The target is the DUF2218 domain-containing protein of Corynebacterium cystitidis.

Target sequence: MSETLTSTARVRTERPARYAKQLASHFSRKLNTHWDSDAARGTIEFPGEGIDGTPTQVDLIASDDVLMMTMTAEPARVEECERIVAMHLIRFGAKDNLQVTWTRSGGSEAHYSVADLEK

Starting nanobody, numbered sequentially like the target: EVQLVESGGGLVRAGGSLRLSCAASLRILDYLDIVFGWFRQDPGKEREFVAAISGLDGRTSYPDSVKGRFTISKDNARNAVYLQMNNLKPEDTAVYYCAVGSLFRFGEESYKYWGQGTQVTVSS

Predicted starting complex, target first:
């Protein structure tokens, strides 16, 4: 099986559970998702490429003022899945000027903000 | 339901340029969750990915065979997608198809809507 890596983002917001629920709800239209309101936790699963591809799993954990997102993905898929999740969150939270920095297990980072939205 | 109509194909000498257009006939619902793509196919061969552009943020993707020569773009106001093809080679000869697919799935199988295609022929 292909190796996976982990990428983590901690998004500061006064409404972490609301945004986590909104993400899970939006993706549930097409993807395998779960949201537990009591635990303020959820998951989103992106399918792998073809029958043999390893799915990408995103874990959402909301605390008082931080939404923590942890992604486990194949190296070839991590950047695209990071971007998809971050850009949706940024659109949902545009009024709050949300920013997302993914930090991968190898130390590299990817940063997203409202500046990355189309004009 | 989306209807896609390609135009701009034709015959061109090697080294030349063509610009393909793809017009979508209906407003695309959930346009932030879609990808526009260009594919090409020679008779008897499998369809080949050529270019994609994300509705979410306009990010583009190309295979190595066309990178640096082809540029995909879109015009949201006109509901249109374009493929600028420069420095064309005989191997670029094919029928080119415009397609619309899901941002959440990967690969060709994610594309649900396809145009009829436009022929591009590159002569030596």
């Amino acid at each position: 099986m292909s190796e996976t890596l982990t990428s983590t983002a901690r998004v500061r917001t006064e409404r972490p559970a609301r945004y986590a629920k909104q993400l899970a709800s939006h993706f549930s239209r097409k993807l395998n998702t779960h949201w537990d309101s009591d635990a303020a936790r959820g998951t989103i699963e992106f399918p792998g490429e073809g029958i043999d591809g390893t799915p990408t799993q995103v874990d959402l954990i909301a605390s008082d003022d931080v939404l923590m997102m942890t992604m486990t993905a194949e190296p070839a898929r991590v950047e695209e899945c990071e971007r998809i999740v971050a850009m949706h969150l940024i659109r949902f939270g545009a009024k709050d000027n949300l920013q997302v920095t993914w930090t991968r297990s190898g130390g590299s980072e990817a940063h997203y903000s409202v500046a990355d939205l189309e004009k | 339901e989306v209807q896609l109509v390609e135009s701009g194909g034709g015959l061109v000498r090697a080294g030349g340029s063509l610009r393909l257009s793809c017009a979508a006939s209906l407003r695309i619902l959930d346009y932030l969750d879609i990808v526009f793509g260009w594919f090409r196919q020679d008779p008897g061969k499998e369809r080949e990915f050529v270019a994609a552009i994300s509705g979410l943020d306009g990010r583009t993707s190309y295979p190595d065979s066309v990178k640096g020569r082809f540029t995909i773009s879109k015009d949201n106001a006109r509901n249109a997608v374009y493929l600028q093809m420069n420095n064309l080679k005989p191997e670029d000869t094919a029928v080119y198809y415009c397609a619309v697919g899901s941002l959440f799935r990967f690969g060709e199988e994610s594309y649900k809507y396809w145009g009829q295609g436009t022929q591009v022929t590159v002569s030596s």

All structures and outcomes below were computed, and none was confirmed by experiment.

## Round 1: R59G

Binder Arg59, in CDR2, lay against the target's helical Arg83 despite their like charges. Computationally, R59G bound unfavorably compared with the reference (the best design so far, here the starting nanobody). No reliable pose emerged, suggesting that the lost packing mattered more than any relief from repulsion.

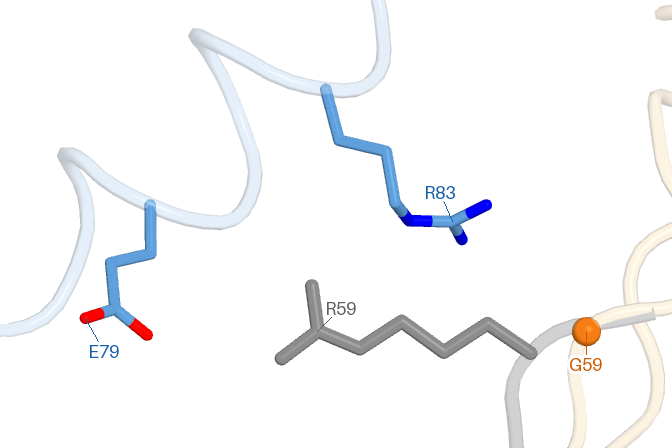
R59G near target Glu79 and Arg83, with the old side chain in gray, the new in orange and target residues in blue. The close-ups each come from a single predicted structure, whose polar contacts are dashed; only those that persist from model to model count as bonds in the text.

## Round 2: R59Y

R59Y placed an aromatic ring at the same site beside target Arg83. Predicted binding was indistinguishable from the reference, which was retained. Tyrosine kept the packing without the charge, but binder Phe104 lost contacts while Asp33 and Ser102 engaged target Lys30, and these changes may have offset one another.

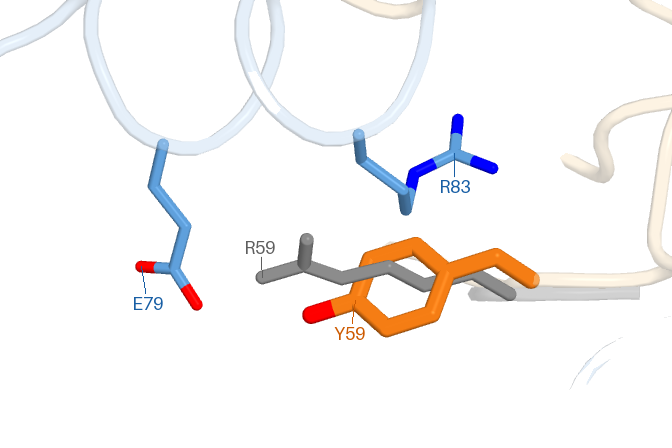
R59Y with target Glu79 and Arg83.

## Round 3: L103I

Leu103, in CDR3, rested on the target's helical Ile84. L103I strengthened the predicted interaction and became the reference. Isoleucine touched the same residue, so the contacts did not explain the gain.

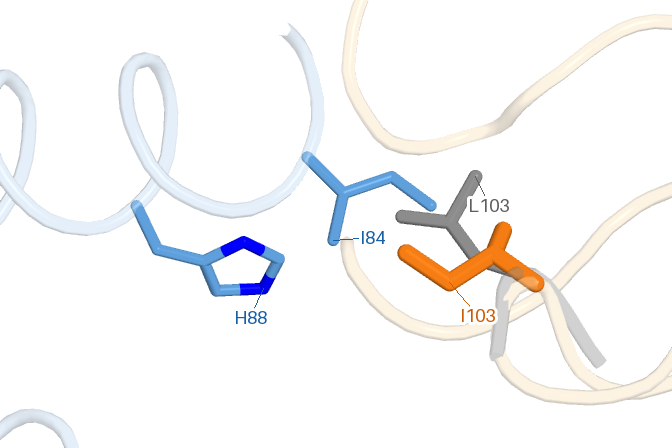
L103I with target Ile84 and His88.

## Round 4: F106I

Phe106, in CDR3, packed against target Arg77 and Glu80. F106I left predicted affinity about the same and was not adopted. Isoleucine kept Arg77 and exchanged Glu80 for Glu49, suggesting that this polar patch did not require a ring.

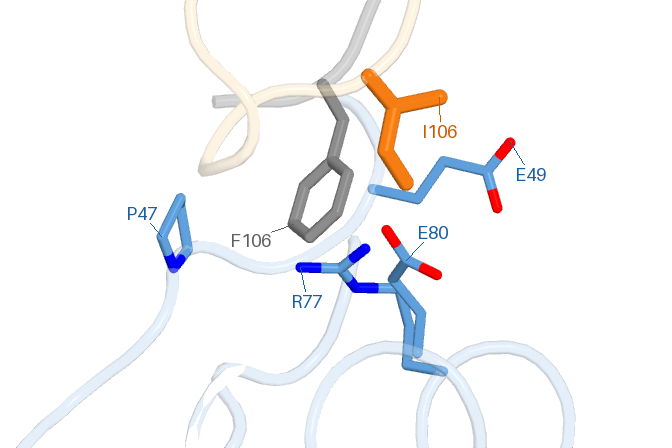
F106I with target Pro47, Glu49, Arg77 and Glu80.

## Round 5: D33G

In the reference, CDR1 Asp33 hydrogen-bonded to target His26 and His88 and formed a salt bridge with Arg29. D33G was predicted to bind far worse. The variant had no dependable pose, probably because glycine removed a carboxylate linking three target side chains.

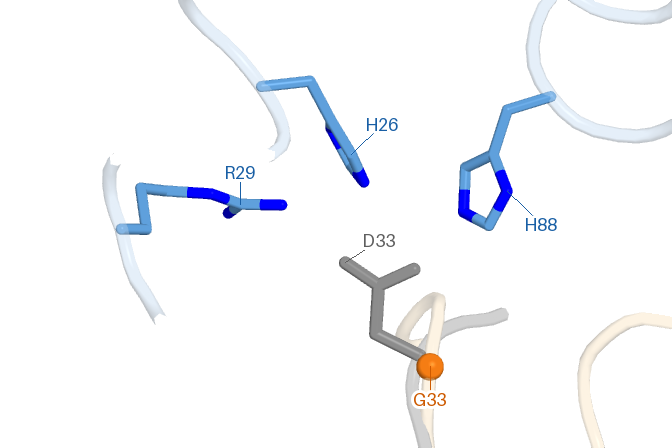
D33G, laid onto the earlier pose, with target His26, Arg29 and His88.

## Round 6: D30E, L32G and L56F

In CDR1, Asp30 paired with target Arg29 and Leu32 touched Arg91. CDR2 Leu56 packed against target Ile84, Met87 and His88, with a backbone hydrogen bond to Arg91. The triple variant's predicted binding was inferior to the reference, and its placement was uncertain. Lost packing at 32 or crowding at 56 could have contributed, but no substitution was isolated.

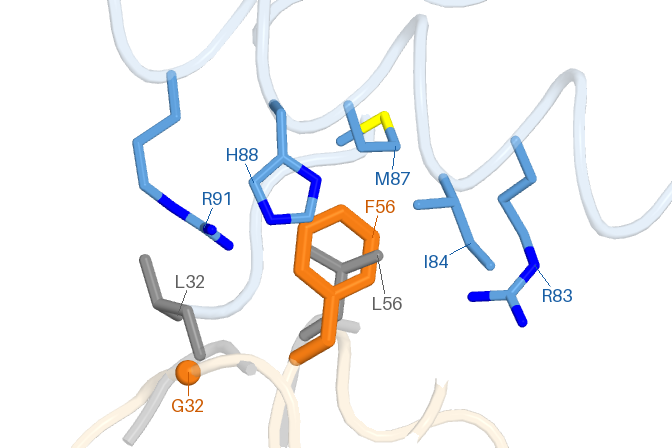
L56F and L32G with target Arg83, Ile84, Met87, His88 and Arg91.

## Round 7: L32P

L32P alone replaced the leucine that leaned on target Arg91. Its predicted affinity trailed the reference by a wide margin, and no credible pose was found. Proline has less reach and constrains the backbone, so it may have both lost the contact and distorted CDR1.

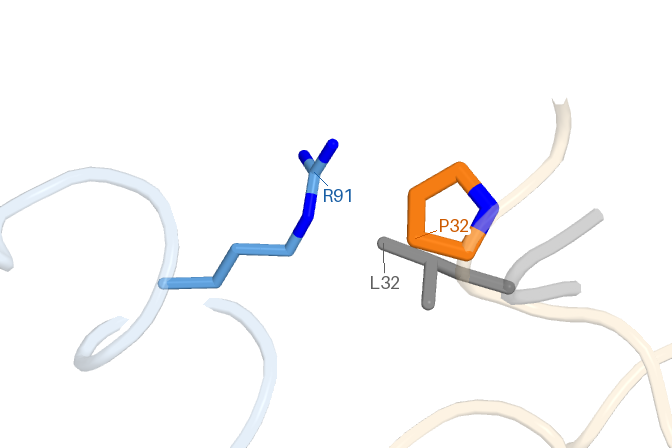
L32P with target Arg91.

## Round 8: D30F, L56S and G58Y

These substitutions altered Asp30, the partner of target Arg29; Leu56, which covered target Ile84, Met87 and His88; and Gly58, which had no steady contact. The variant was predicted to bind far worse and could not be placed reliably. Losing a salt bridge, losing hydrophobic packing and adding bulk were all plausible, inseparable causes.

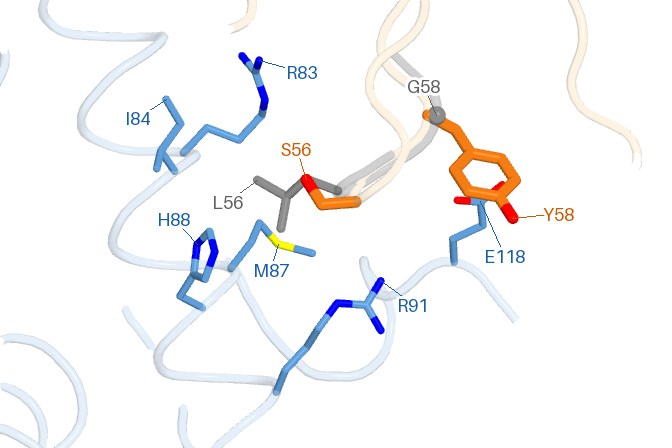
L56S and G58Y, laid onto the earlier pose, with target Arg83, Ile84, Met87, His88, Arg91 and Glu118.

## Round 9: R59H

Arg59 now formed a salt bridge with target Glu79 while still lying against Arg83. R59H strengthened the predicted interaction and was carried forward with L103I. Histidine gave up the bridge but kept the packing, and binder Arg105 reached target Pro47. A compact, largely neutral ring probably suited Arg83, although tyrosine's result suggested that neutrality alone was insufficient.

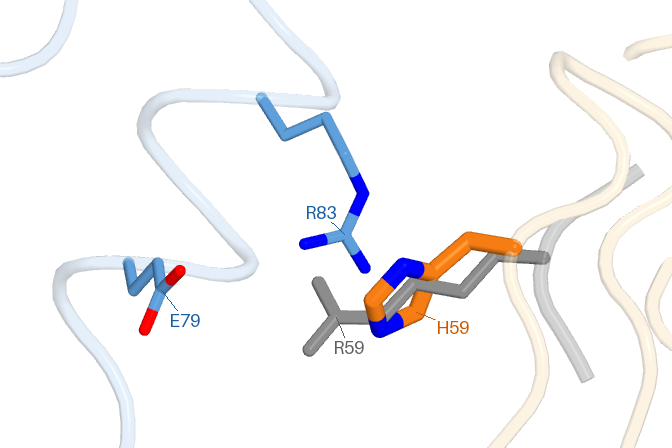
R59H with target Glu79 and Arg83.

## Round 10: G107R

Gly107, in CDR3, only grazed the target's loop residue Glu49. G107R sharply weakened predicted affinity and left no convincing pose. Despite the nearby acid, the loop may have lacked room for arginine in this background, or needed glycine's flexibility.

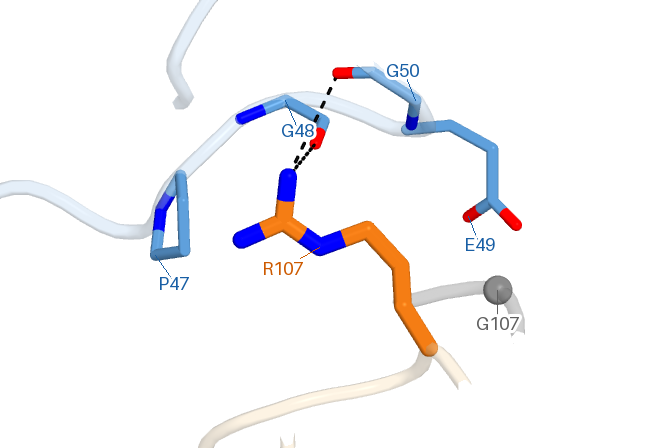
G107R with target Pro47, Gly48, Glu49 and Gly50.

## Round 11: L32F, G107R and K112D

Here Leu32 touched target Arg91, Gly107 skimmed Glu49, and CDR3 Lys112 had no persistent partner. Computationally, the triple variant bound far more favorably than the reference and replaced it.

The pose shifted. Phe32 nestled among target His26, His88, Arg91 and Phe92, Arg107 packed on Pro47 and hydrogen-bonded to the Gly48 backbone, and Asp112 formed a salt bridge with Lys30. Binder Leu56 gained target Arg91 and Leu117, while Ile103 left Ile84. Aromatic packing and complementary charge plausibly helped, but neither was isolated. The contrast with round 10 suggested that arginine's effect depended on the accompanying substitutions.

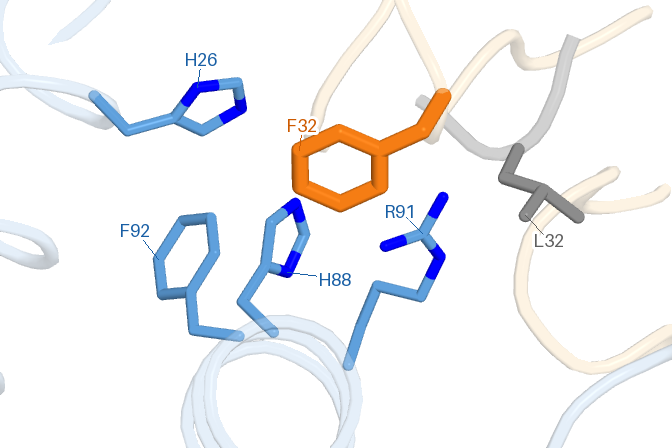
L32F, with the old binder laid onto the new pose, beside target His26, His88, Arg91 and Phe92.

## Round 12: L56V

Leu56 now contacted target Met87, His88, Arg91 and Leu117, and shared a backbone hydrogen bond with Glu118. The predicted affinity of L56V fell far below the reference. Valine kept only Met87 and the backbone bond, and was probably too short to span the site. Binder Arg105 also lost its salt bridge to target Glu80.

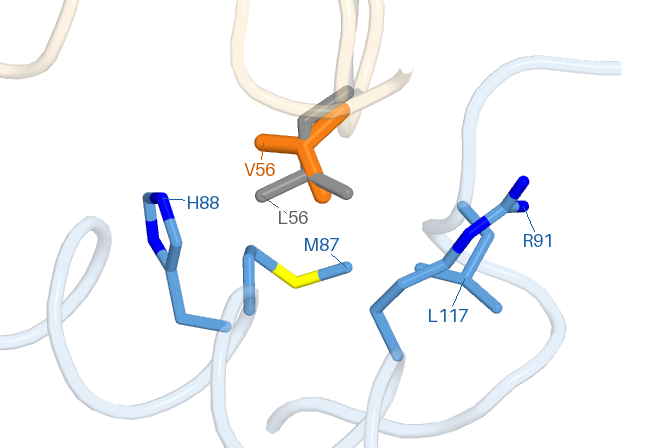
L56V with target Met87, His88, Arg91 and Leu117.

## Round 13: Y31E, H59K and S102W

Binder Tyr31 brushed target Arg29, His59 lay against Arg83, and CDR3 Ser102 hydrogen-bonded to Lys30. The combination was predicted to bind worse than the reference. Glu31 remained marginal, Lys59 still touched Arg83, and Trp102 spread over target Phe27, Arg29, Lys30 and Leu31. However, the serine's hydrogen bond vanished and binder Leu56 lost packing. These losses, or the positive charge at 59, may have outweighed the added surface.

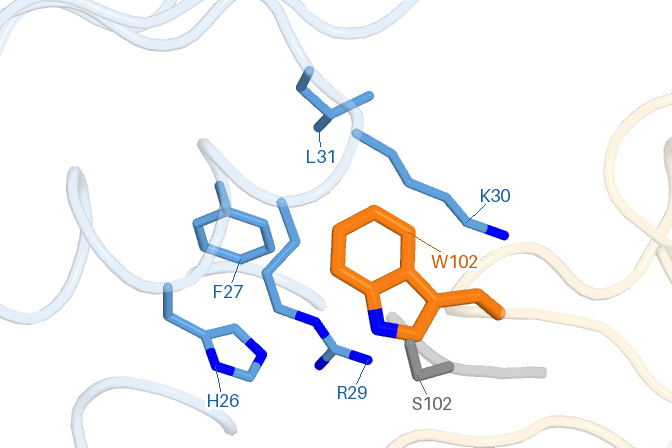
S102W with target His26, Phe27, Arg29, Lys30 and Leu31.

## Round 14: D57G

Asp57, in CDR2, formed a salt bridge with target Arg83 and packed against Met87. D57G severely undermined the predicted interaction. No reliable pose remained, consistent with the loss of a charged anchor.

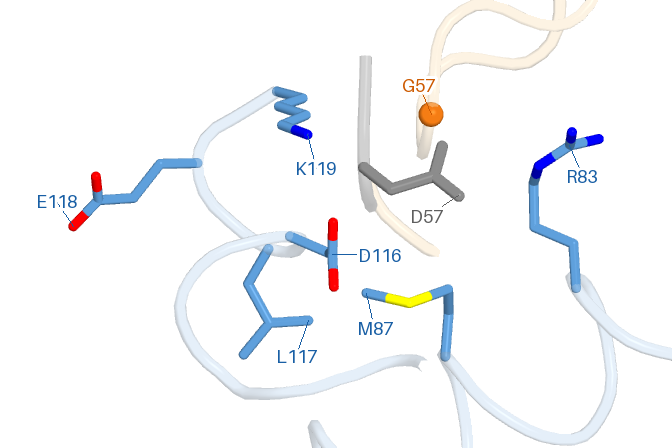
D57G with target Arg83, Met87 and residues Asp116 to Lys119.

## Round 15: D57Y

D57Y exchanged the same partner of target Arg83 and Met87 for a large, neutral side chain. Predicted affinity was again much weaker than the reference, with an uncertain pose. Since neither glycine nor tyrosine sufficed, the site probably needed the carboxylate itself.

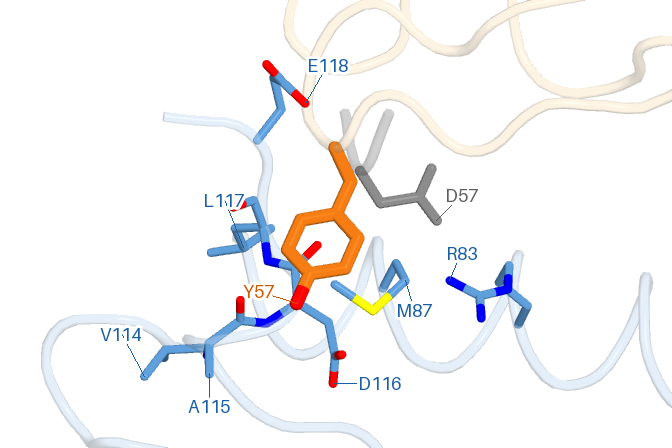
D57Y, laid onto the earlier pose, with target Arg83, Met87 and residues Val114 to Glu118.

## Round 16: F104L

Phe104, in CDR3, rested on the target's loop residues Leu31 and Pro47. F104L bound more favorably in the prediction and became the reference. Leucine kept both contacts and added target Phe46, while binder Arg105 reached Ile84 and Phe106 reached Arg77. The smaller side chain may have let the loop settle more closely.

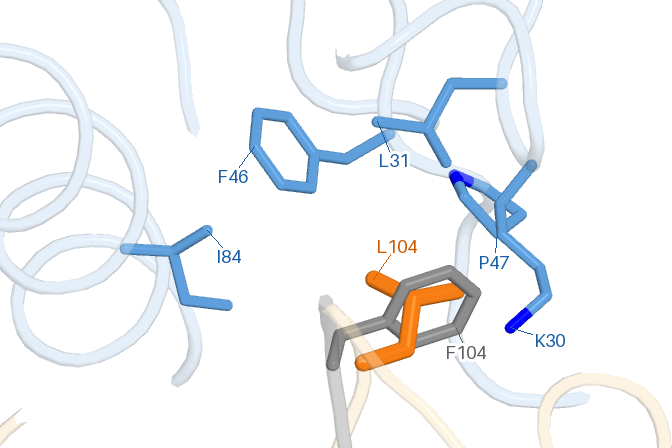
F104L with target Lys30, Leu31, Phe46, Pro47 and Ile84.

## Round 17: H59R

H59R returned the original residue to the site where histidine packed against target Arg83. Predicted binding was far inferior to the reference. Arginine regained the Glu79 salt bridge but placed its charge near Arg83 without packing there, and binder Phe32 lost target His26 and Phe92. Repulsion may have unsettled the wider interface, in agreement with round 9.

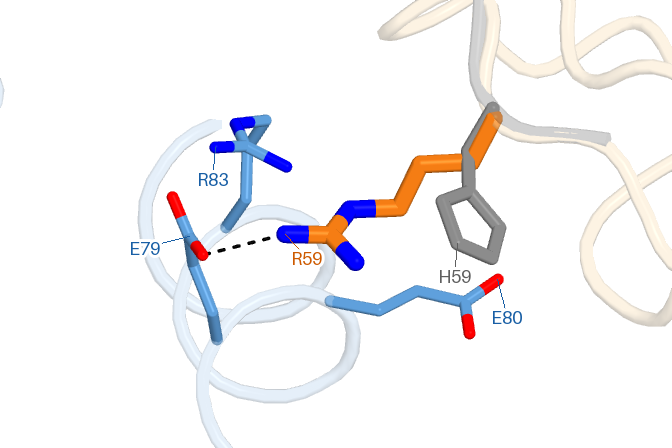
H59R, with the old binder laid onto the new pose, beside target Glu79, Glu80 and Arg83.

## The final design and the target's preferences

The best design came from round 16 and carried L32F, R59H, L103I, F104L, G107R and K112D. It had a confidently modelled interface and was predicted to bind far better than the starting nanobody.

Final sequence: EVQLVESGGGLVRAGGSLRLSCAASLRILDYFDIVFGWFRQDPGKEREFVAAISGLDGHTSYPDSVKGRFTISKDNARNAVYLQMNNLKPEDTAVYYCAVGSILRFREESYDYWGQGTQVTVSS

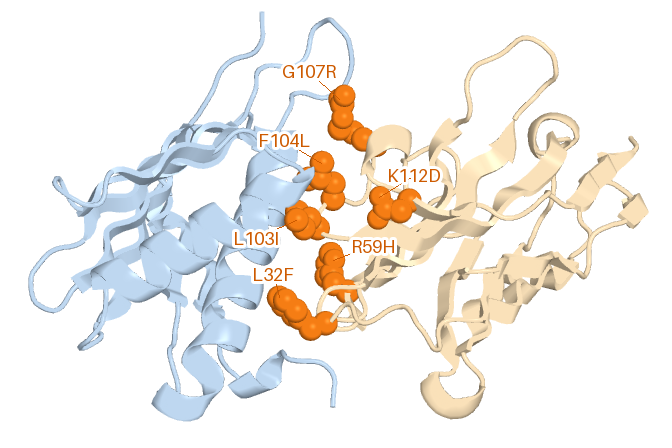
The final complex, with the target in pale blue, the binder in pale orange and side chains differing from the start as orange spheres.

The predictions favored aspartates at binder position 33, facing target His26 and His88, and at 57, facing Arg83. They also favored fitted hydrophobic side chains: leucine at 56 across target Met87, His88, Arg91 and Leu117, isoleucine at 103 beside Phe27 and Lys30, and leucine at 104 against Leu31, Phe46 and Pro47. Histidine was the preferred residue at 59, while 106 accepted phenylalanine or isoleucine. Binder Phe32 in the target's aromatic cluster, Arg107 at Pro47 and Gly48, and Asp112 opposite Lys30 were supported only as a set.

The predictions argued against removing the aspartate at 33 or 57, shortening Leu56, placing proline at 32, using glycine or arginine at 59, and introducing Arg107 on its own.